Designing a minibinder against Nocardia MabA

The starting design was a helical minibinder of 94 residues, modelled against the 3-oxoacyl-[acyl-carrier-protein] reductase MabA from Nocardia. Its second and third helices lay across a largely nonpolar surface of the target. All structures and outcomes here came from computer prediction, not from experiments.

Target sequence: MTKPCSTSRSTRTTAAATDWLTLYNTNVASAVRLIHALTPQMREVGWGRVIQIGSAAHPDPLPMRAAYSAAKAALANLTVSLAKELAATGITVNIISPGPVLVDGWWDFARTFAQGHGLGDDVSAATRMLLDGPLANPSDRLVEPAEIASSVAFLASPLGASINGANLRIDGGLVSTVN

Starting binder: MSIDEVLDELAELLAEKSGDKNDEESPYLASLAIFIISALNQYKFDKDGGDDFESEIDKEILKALLKIFRQSIDGIKDEEIREVAAEFLAKLGQ

On the second helix, Tyr28, Ile34 and Phe35 packed into the target, while Gln42 hydrogen-bonded to target Ser30 and the backbone of Thr26. The third helix ran past target Val103, Ile148 and Ala149. Each round swapped binder residues in the reference, meaning the best design so far.

The first round changed Glu24 to Asn and Tyr28 to Leu. The glutamate had rested on target Pro158, and the tyrosine on target Ala153, Ala156 and Ser157. Predicted binding was weaker. The pose shifted, Asn24 found no steady partner, Leu28 kept only Ala156, and Gln42 lost its hydrogen bonds. The shorter side chains probably covered this patch less well, though their effects could not be separated.

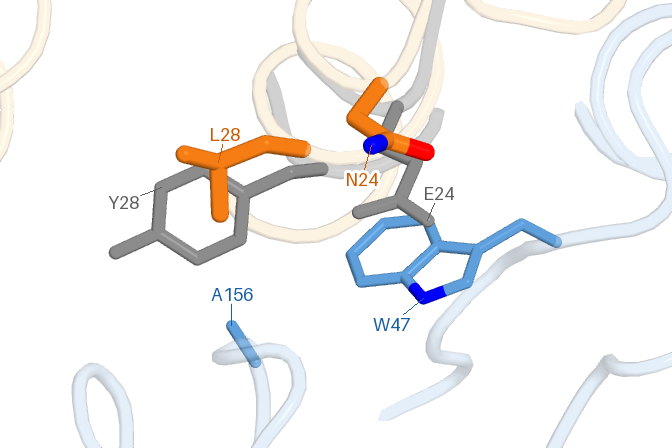
Tyr28 to Leu and Glu24 to Asn near target Trp47 and Ala156, with the old binder laid onto the new pose, old side chains gray, new ones orange and target residues blue. Each close-up shows one of several predicted models, with close polar atoms joined by dashes; the text goes by what most predictions agree on, which may be fewer bonds.

Next came Glu54 to Pro and Glu56 to Leu. Glu54 had packed against and hydrogen-bonded to target Tyr68, and Glu56 had touched target Val103. The modelled interface deteriorated, leaving no reliable pose. Proline cannot make that hydrogen bond and can disturb a helix, but the leucine may also have contributed.

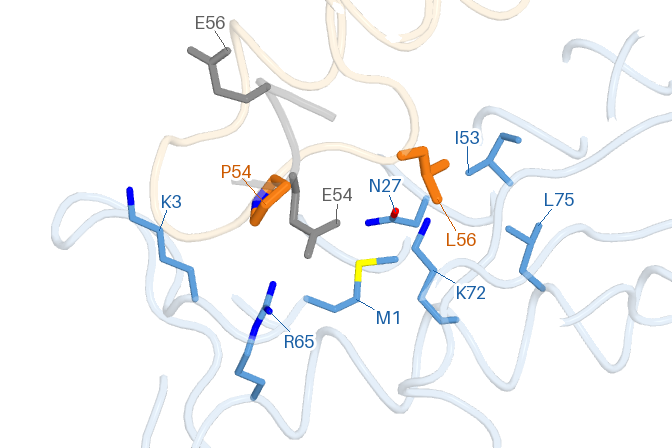
Glu54 to Pro and Glu56 to Leu, laid onto the earlier pose near target Asn27, Arg65 and Lys72.

Tyr28 to Leu was then paired with Glu60 to Phe. The tyrosine had covered the patch around target Ala156, while Glu60 had lain on target Val103 and Pro145, near the like charge of Asp104. Predicted binding was much weaker, and the binder could not be placed with confidence. Any relief of charge repulsion was apparently outweighed by losing one ring or accommodating the other.

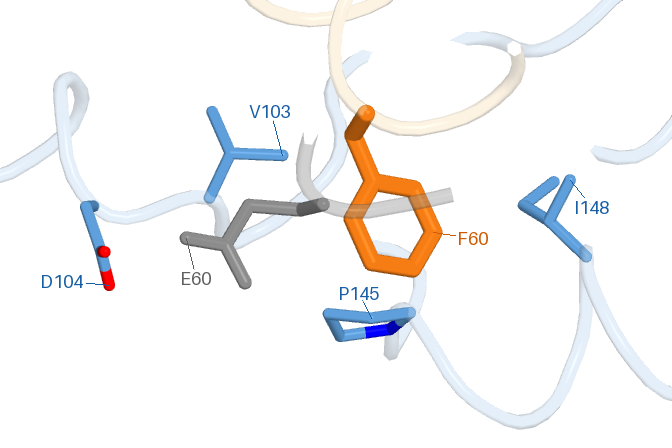
Glu60 to Phe beside target Val103, Asp104, Pro145 and Ile148.

Another round combined Leu7 to Phe with Leu65 to Tyr. Leu7 had touched target Leu38, and Leu65 had sat on target Ala149 and Val152. This pair was expected to reduce affinity sharply. No trustworthy pose emerged, perhaps because one or both rings needed more room than leucine.

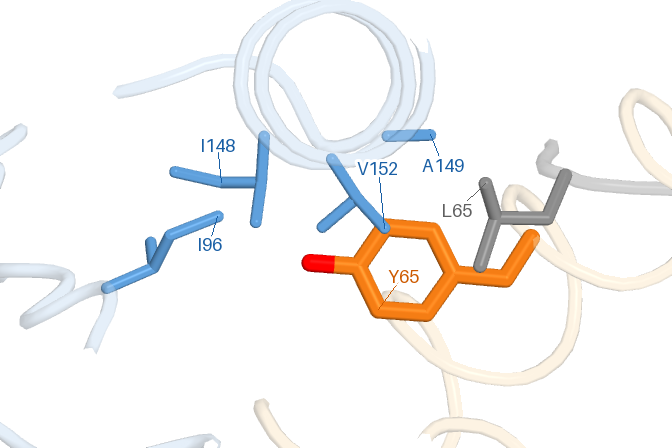
Leu65 to Tyr among target Ile96, Ile148, Ala149 and Val152.

Glu54 to His and Ile68 to His followed, replacing the partner of target Tyr68 and a side chain resting on target Ala149 and Ala153. The modelled interface worsened, and the placement became uncertain. A polar ring may suit the alanine patch poorly, although the loss of the glutamate could matter as much.

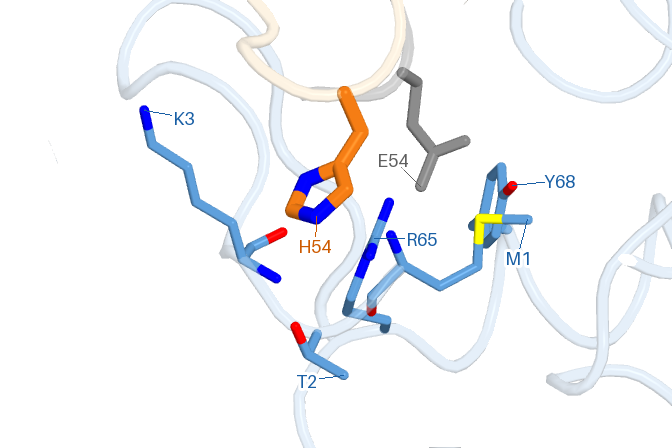
Glu54 to His, laid onto the earlier pose near target Lys3, Arg65 and Tyr68.

Glu12 to Lys reversed a charge on the first helix, at a position with no steady target contact. Predicted binding was essentially unchanged. The lysine found no partner either, which probably explains the indifference, even though Gln42 lost its hydrogen bonds in this model.

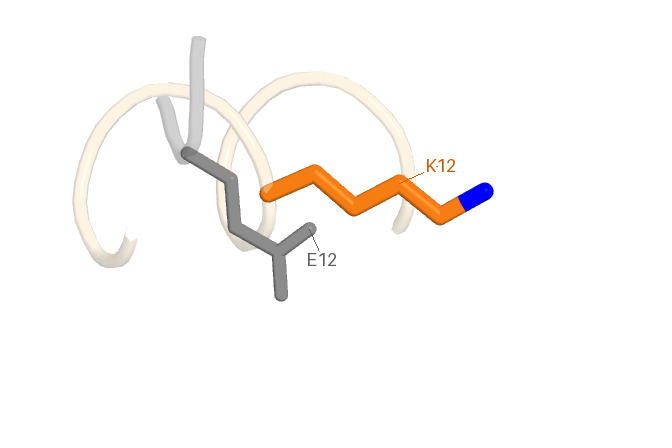
Glu12 to Lys, with no target residue close enough to draw.

The next swaps were Phe53 to Tyr and Leu65 to Trp. Phe53 had packed on target Val103, Gly105, Trp106 and Phe109, and Leu65 on target Ala149 and Val152. Together they were expected to reduce affinity, and they gave no dependable pose. Crowding at position 65 would fit the earlier tyrosine result, but neither ring was tested there alone.

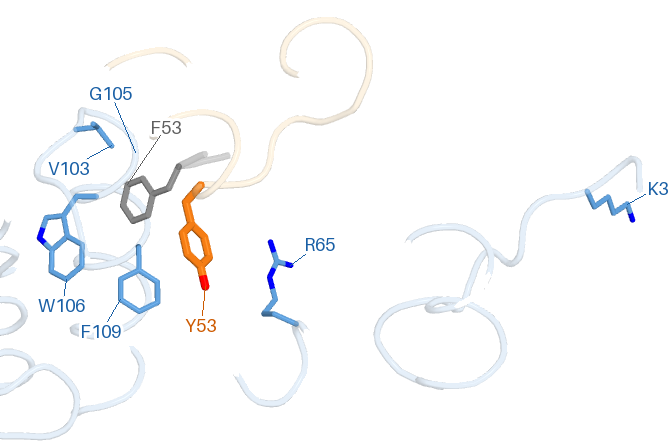
Phe53 to Tyr near target Val103, Gly105, Trp106 and Phe109.

Ser31 to Trp enlarged a residue tucked against target Arg49 and Ala156. Predicted binding weakened. The tryptophan only grazed target Trp47, and the binder shifted, pulling Glu24 off target Pro158 and Phe35 off target Ile53. The space was probably too tight for so large a side chain.

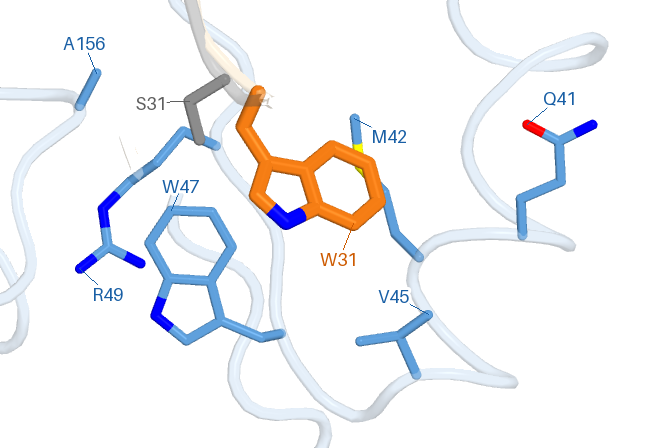
Ser31 to Trp near target Trp47, Arg49 and Ala156.

Asp51 to Ala altered a loop residue that had no lasting contact with the target. The modelled interface deteriorated, with no well-defined pose. Contacts do not explain this, though aspartate often stabilizes turns and the starts of helices.

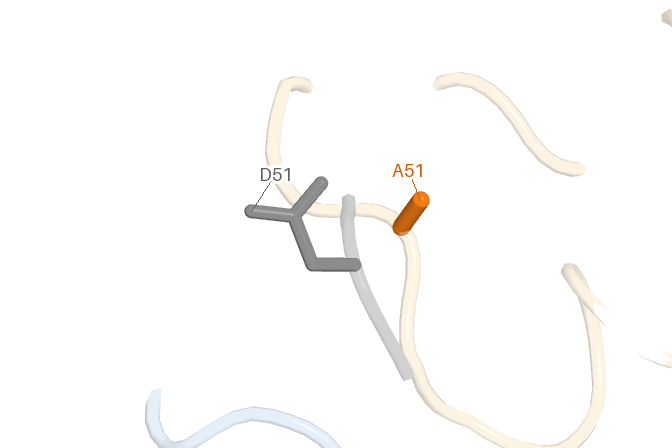
Asp51 to Ala, laid onto the earlier pose, with no target residue near enough to draw.

Ile68 to Phe put a ring where isoleucine had met target Ala149 and Ala153. The swap was expected to reduce affinity. Phe68 kept only Ala153, the pose moved, and Gln42 lost its hydrogen bonds. A compact, branched side chain seemed to fit these alanines better.

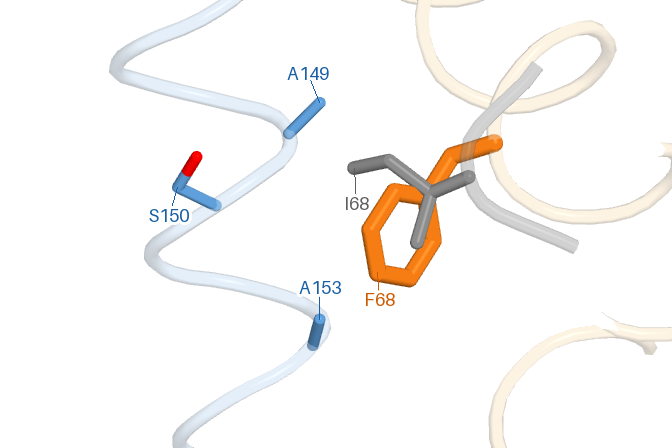
Ile68 to Phe beside target Ala149, Ser150 and Ala153.

Ala30 to Phe and Asp58 to Phe came together, on the second and third helices. Neither old residue had touched the target consistently. Predicted binding was much stronger, and this design became the reference. Phe30 packed on target Gln41, Met42 and Val45, and Phe58 reached target Ile53. The first helix also engaged, with Asp8 hydrogen-bonding to target Gln41 and Leu14 meeting target Val45. The rings probably covered nonpolar surface left unused before, but neither could be credited alone.

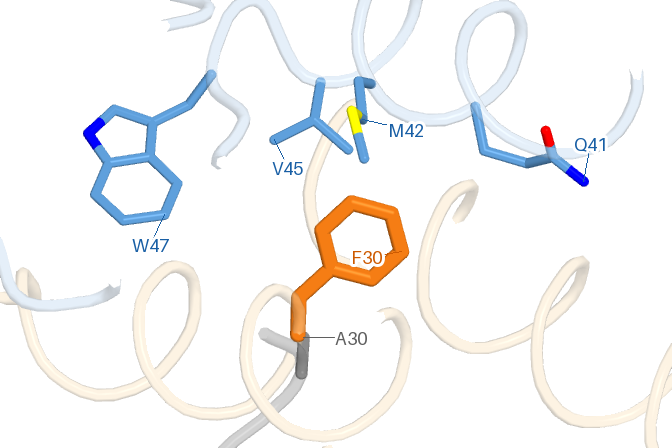
Ala30 to Phe near target Gln41, Met42, Val45 and Trp47.

On this new reference, Tyr28 to Leu was tried by itself, removing the ring from target Ala153, Ala156 and Ser157. The modelled interface deteriorated badly. Leu28 merely brushed its surroundings, while Ala11, Leu14 and Glu24 lost their packing on the target. A new salt bridge from Asp51 to target Arg65 did not compensate. The tyrosine's broad face likely anchored this end of the binder, consistent with both earlier rounds that replaced it.

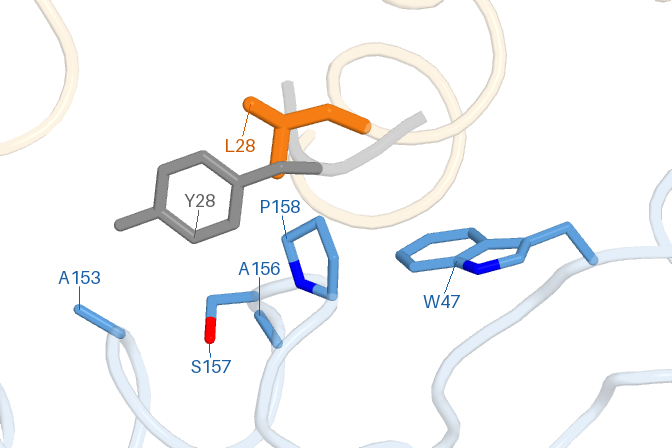
Tyr28 to Leu near target Trp47, Ala153, Ala156, Ser157 and Pro158.

Gln71 to Glu added a charge on the third helix, where the glutamine had no steady partner on the target. It was expected to enhance affinity and was carried forward. Glu71 made no steady contact either, although Phe53 and Ile57 now touched target Lys3 and Thr2, respectively. The contacts offer no direct explanation.

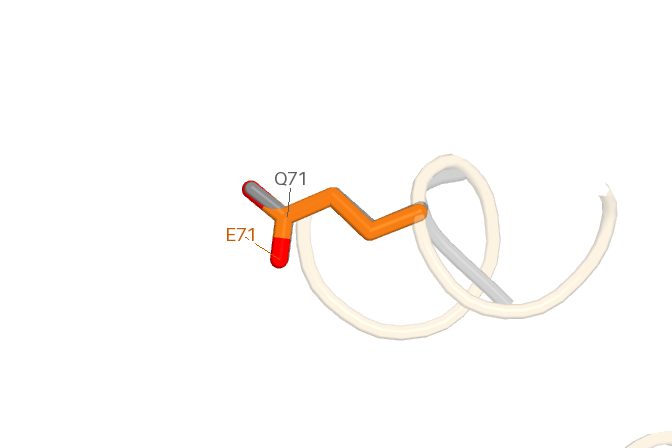
Gln71 to Glu, with no target residue within drawing range.

Phe53 to Gly removed a side chain that now lay against target Thr2, Lys3, Pro4, Val103 and Gly105. Predicted binding stayed about the same, so the reference was kept. Glycine made no steady contact, while Glu54 regained its packing on target Tyr68. Despite its broad contact, the ring apparently added little here.

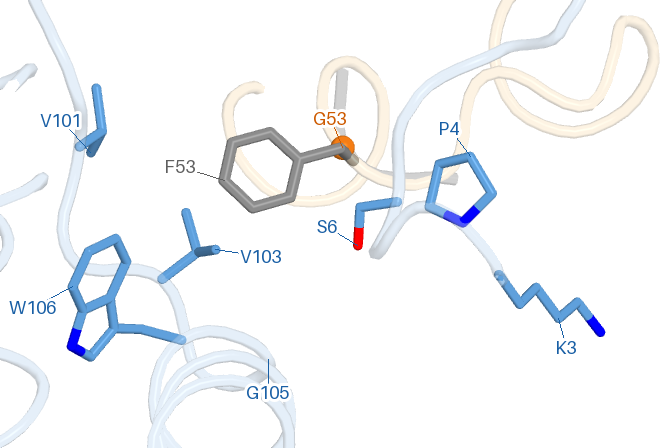
Phe53 to Gly near target Lys3, Pro4, Val103, Gly105 and Trp106.

Phe53 to His was then combined with Ile68 to Lys. Phe53 still lay between the target's N-terminus and Val103, and Ile68 touched target Ala153. The modelled interface worsened. His53 only skimmed target Val101 and Val103, and Lys68 held no contact. Since glycine had been tolerated at position 53, lost nonpolar packing at position 68 was the likelier cause, though histidine could have carried its own cost.

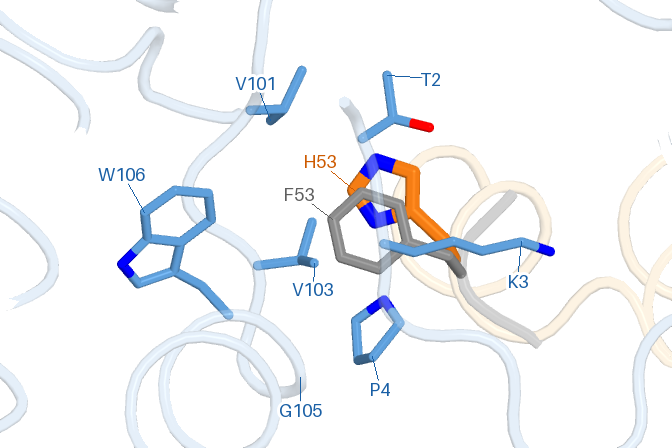
Phe53 to His near target Lys3, Pro4, Val101 and Val103.

Leu65 to Val shortened the side chain resting on target Ala149 and Val152. Predicted binding grew stronger, and the swap was kept. Valine retained both partners, and Ile68 regained target Ala149 as Ile61 let go of it. The smaller residue may have let the helix settle more snugly, which fits the poorer results of the pairs with large rings here.

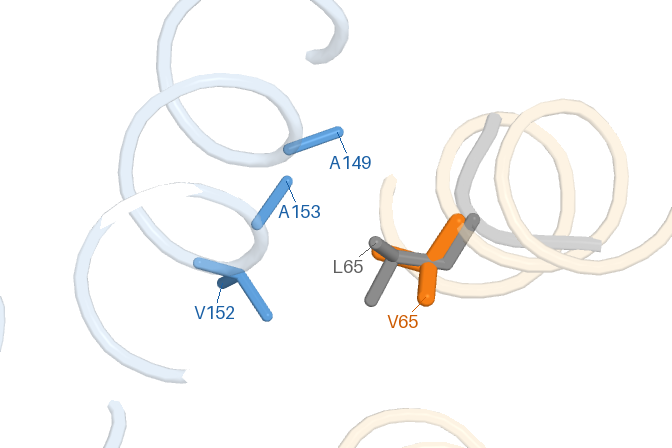
Leu65 to Val against target Ala149, Val152 and Ala153.

The best design overall carried Ala30 to Phe, Asp58 to Phe, Gln71 to Glu and Leu65 to Val. Its interface was modelled with confidence, and its predicted binding was far stronger than that of the start.

Final binder: MSIDEVLDELAELLAEKSGDKNDEESPYLFSLAIFIISALNQYKFDKDGGDDFESEIFKEILKAVLKIFRESIDGIKDEEIREVAAEFLAKLGQ

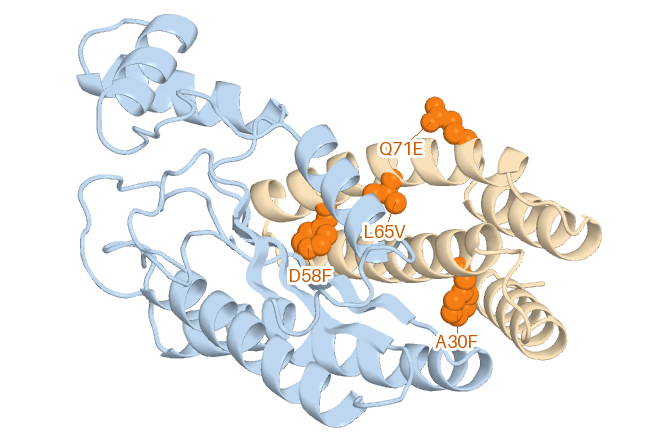
The final complex, with the target pale blue, the binder pale orange and side chains that differ from the start shown as orange spheres.

For this target, the predictions favor nonpolar side chains sized to each patch. They favor tyrosine at binder position 28, over target Ala153 to Ser157, and phenylalanines at 30 and 58, tested only as a pair, against the target's Met42 and Val45 patch and its Ile53. Compact residues suit the tighter sites: serine at 31, and valine at 65 and isoleucine at 68 along target Ala149 to Ala153. Binder Ile34, Phe35, Ile57 and Ile61 supplied further packing but were never varied. Polar support came from Gln42, also unvaried, and from Glu54, which ended up engaging target Tyr68 and Lys72. Position 12 tolerated a charge reversal and position 53 the loss of its side chain, while Asp51 and Glu71 were favored for reasons the contacts left unclear. The models argue against leucine at 28, bulky rings at 31 and 68, and, less directly, large rings at 65 or polar side chains at 68.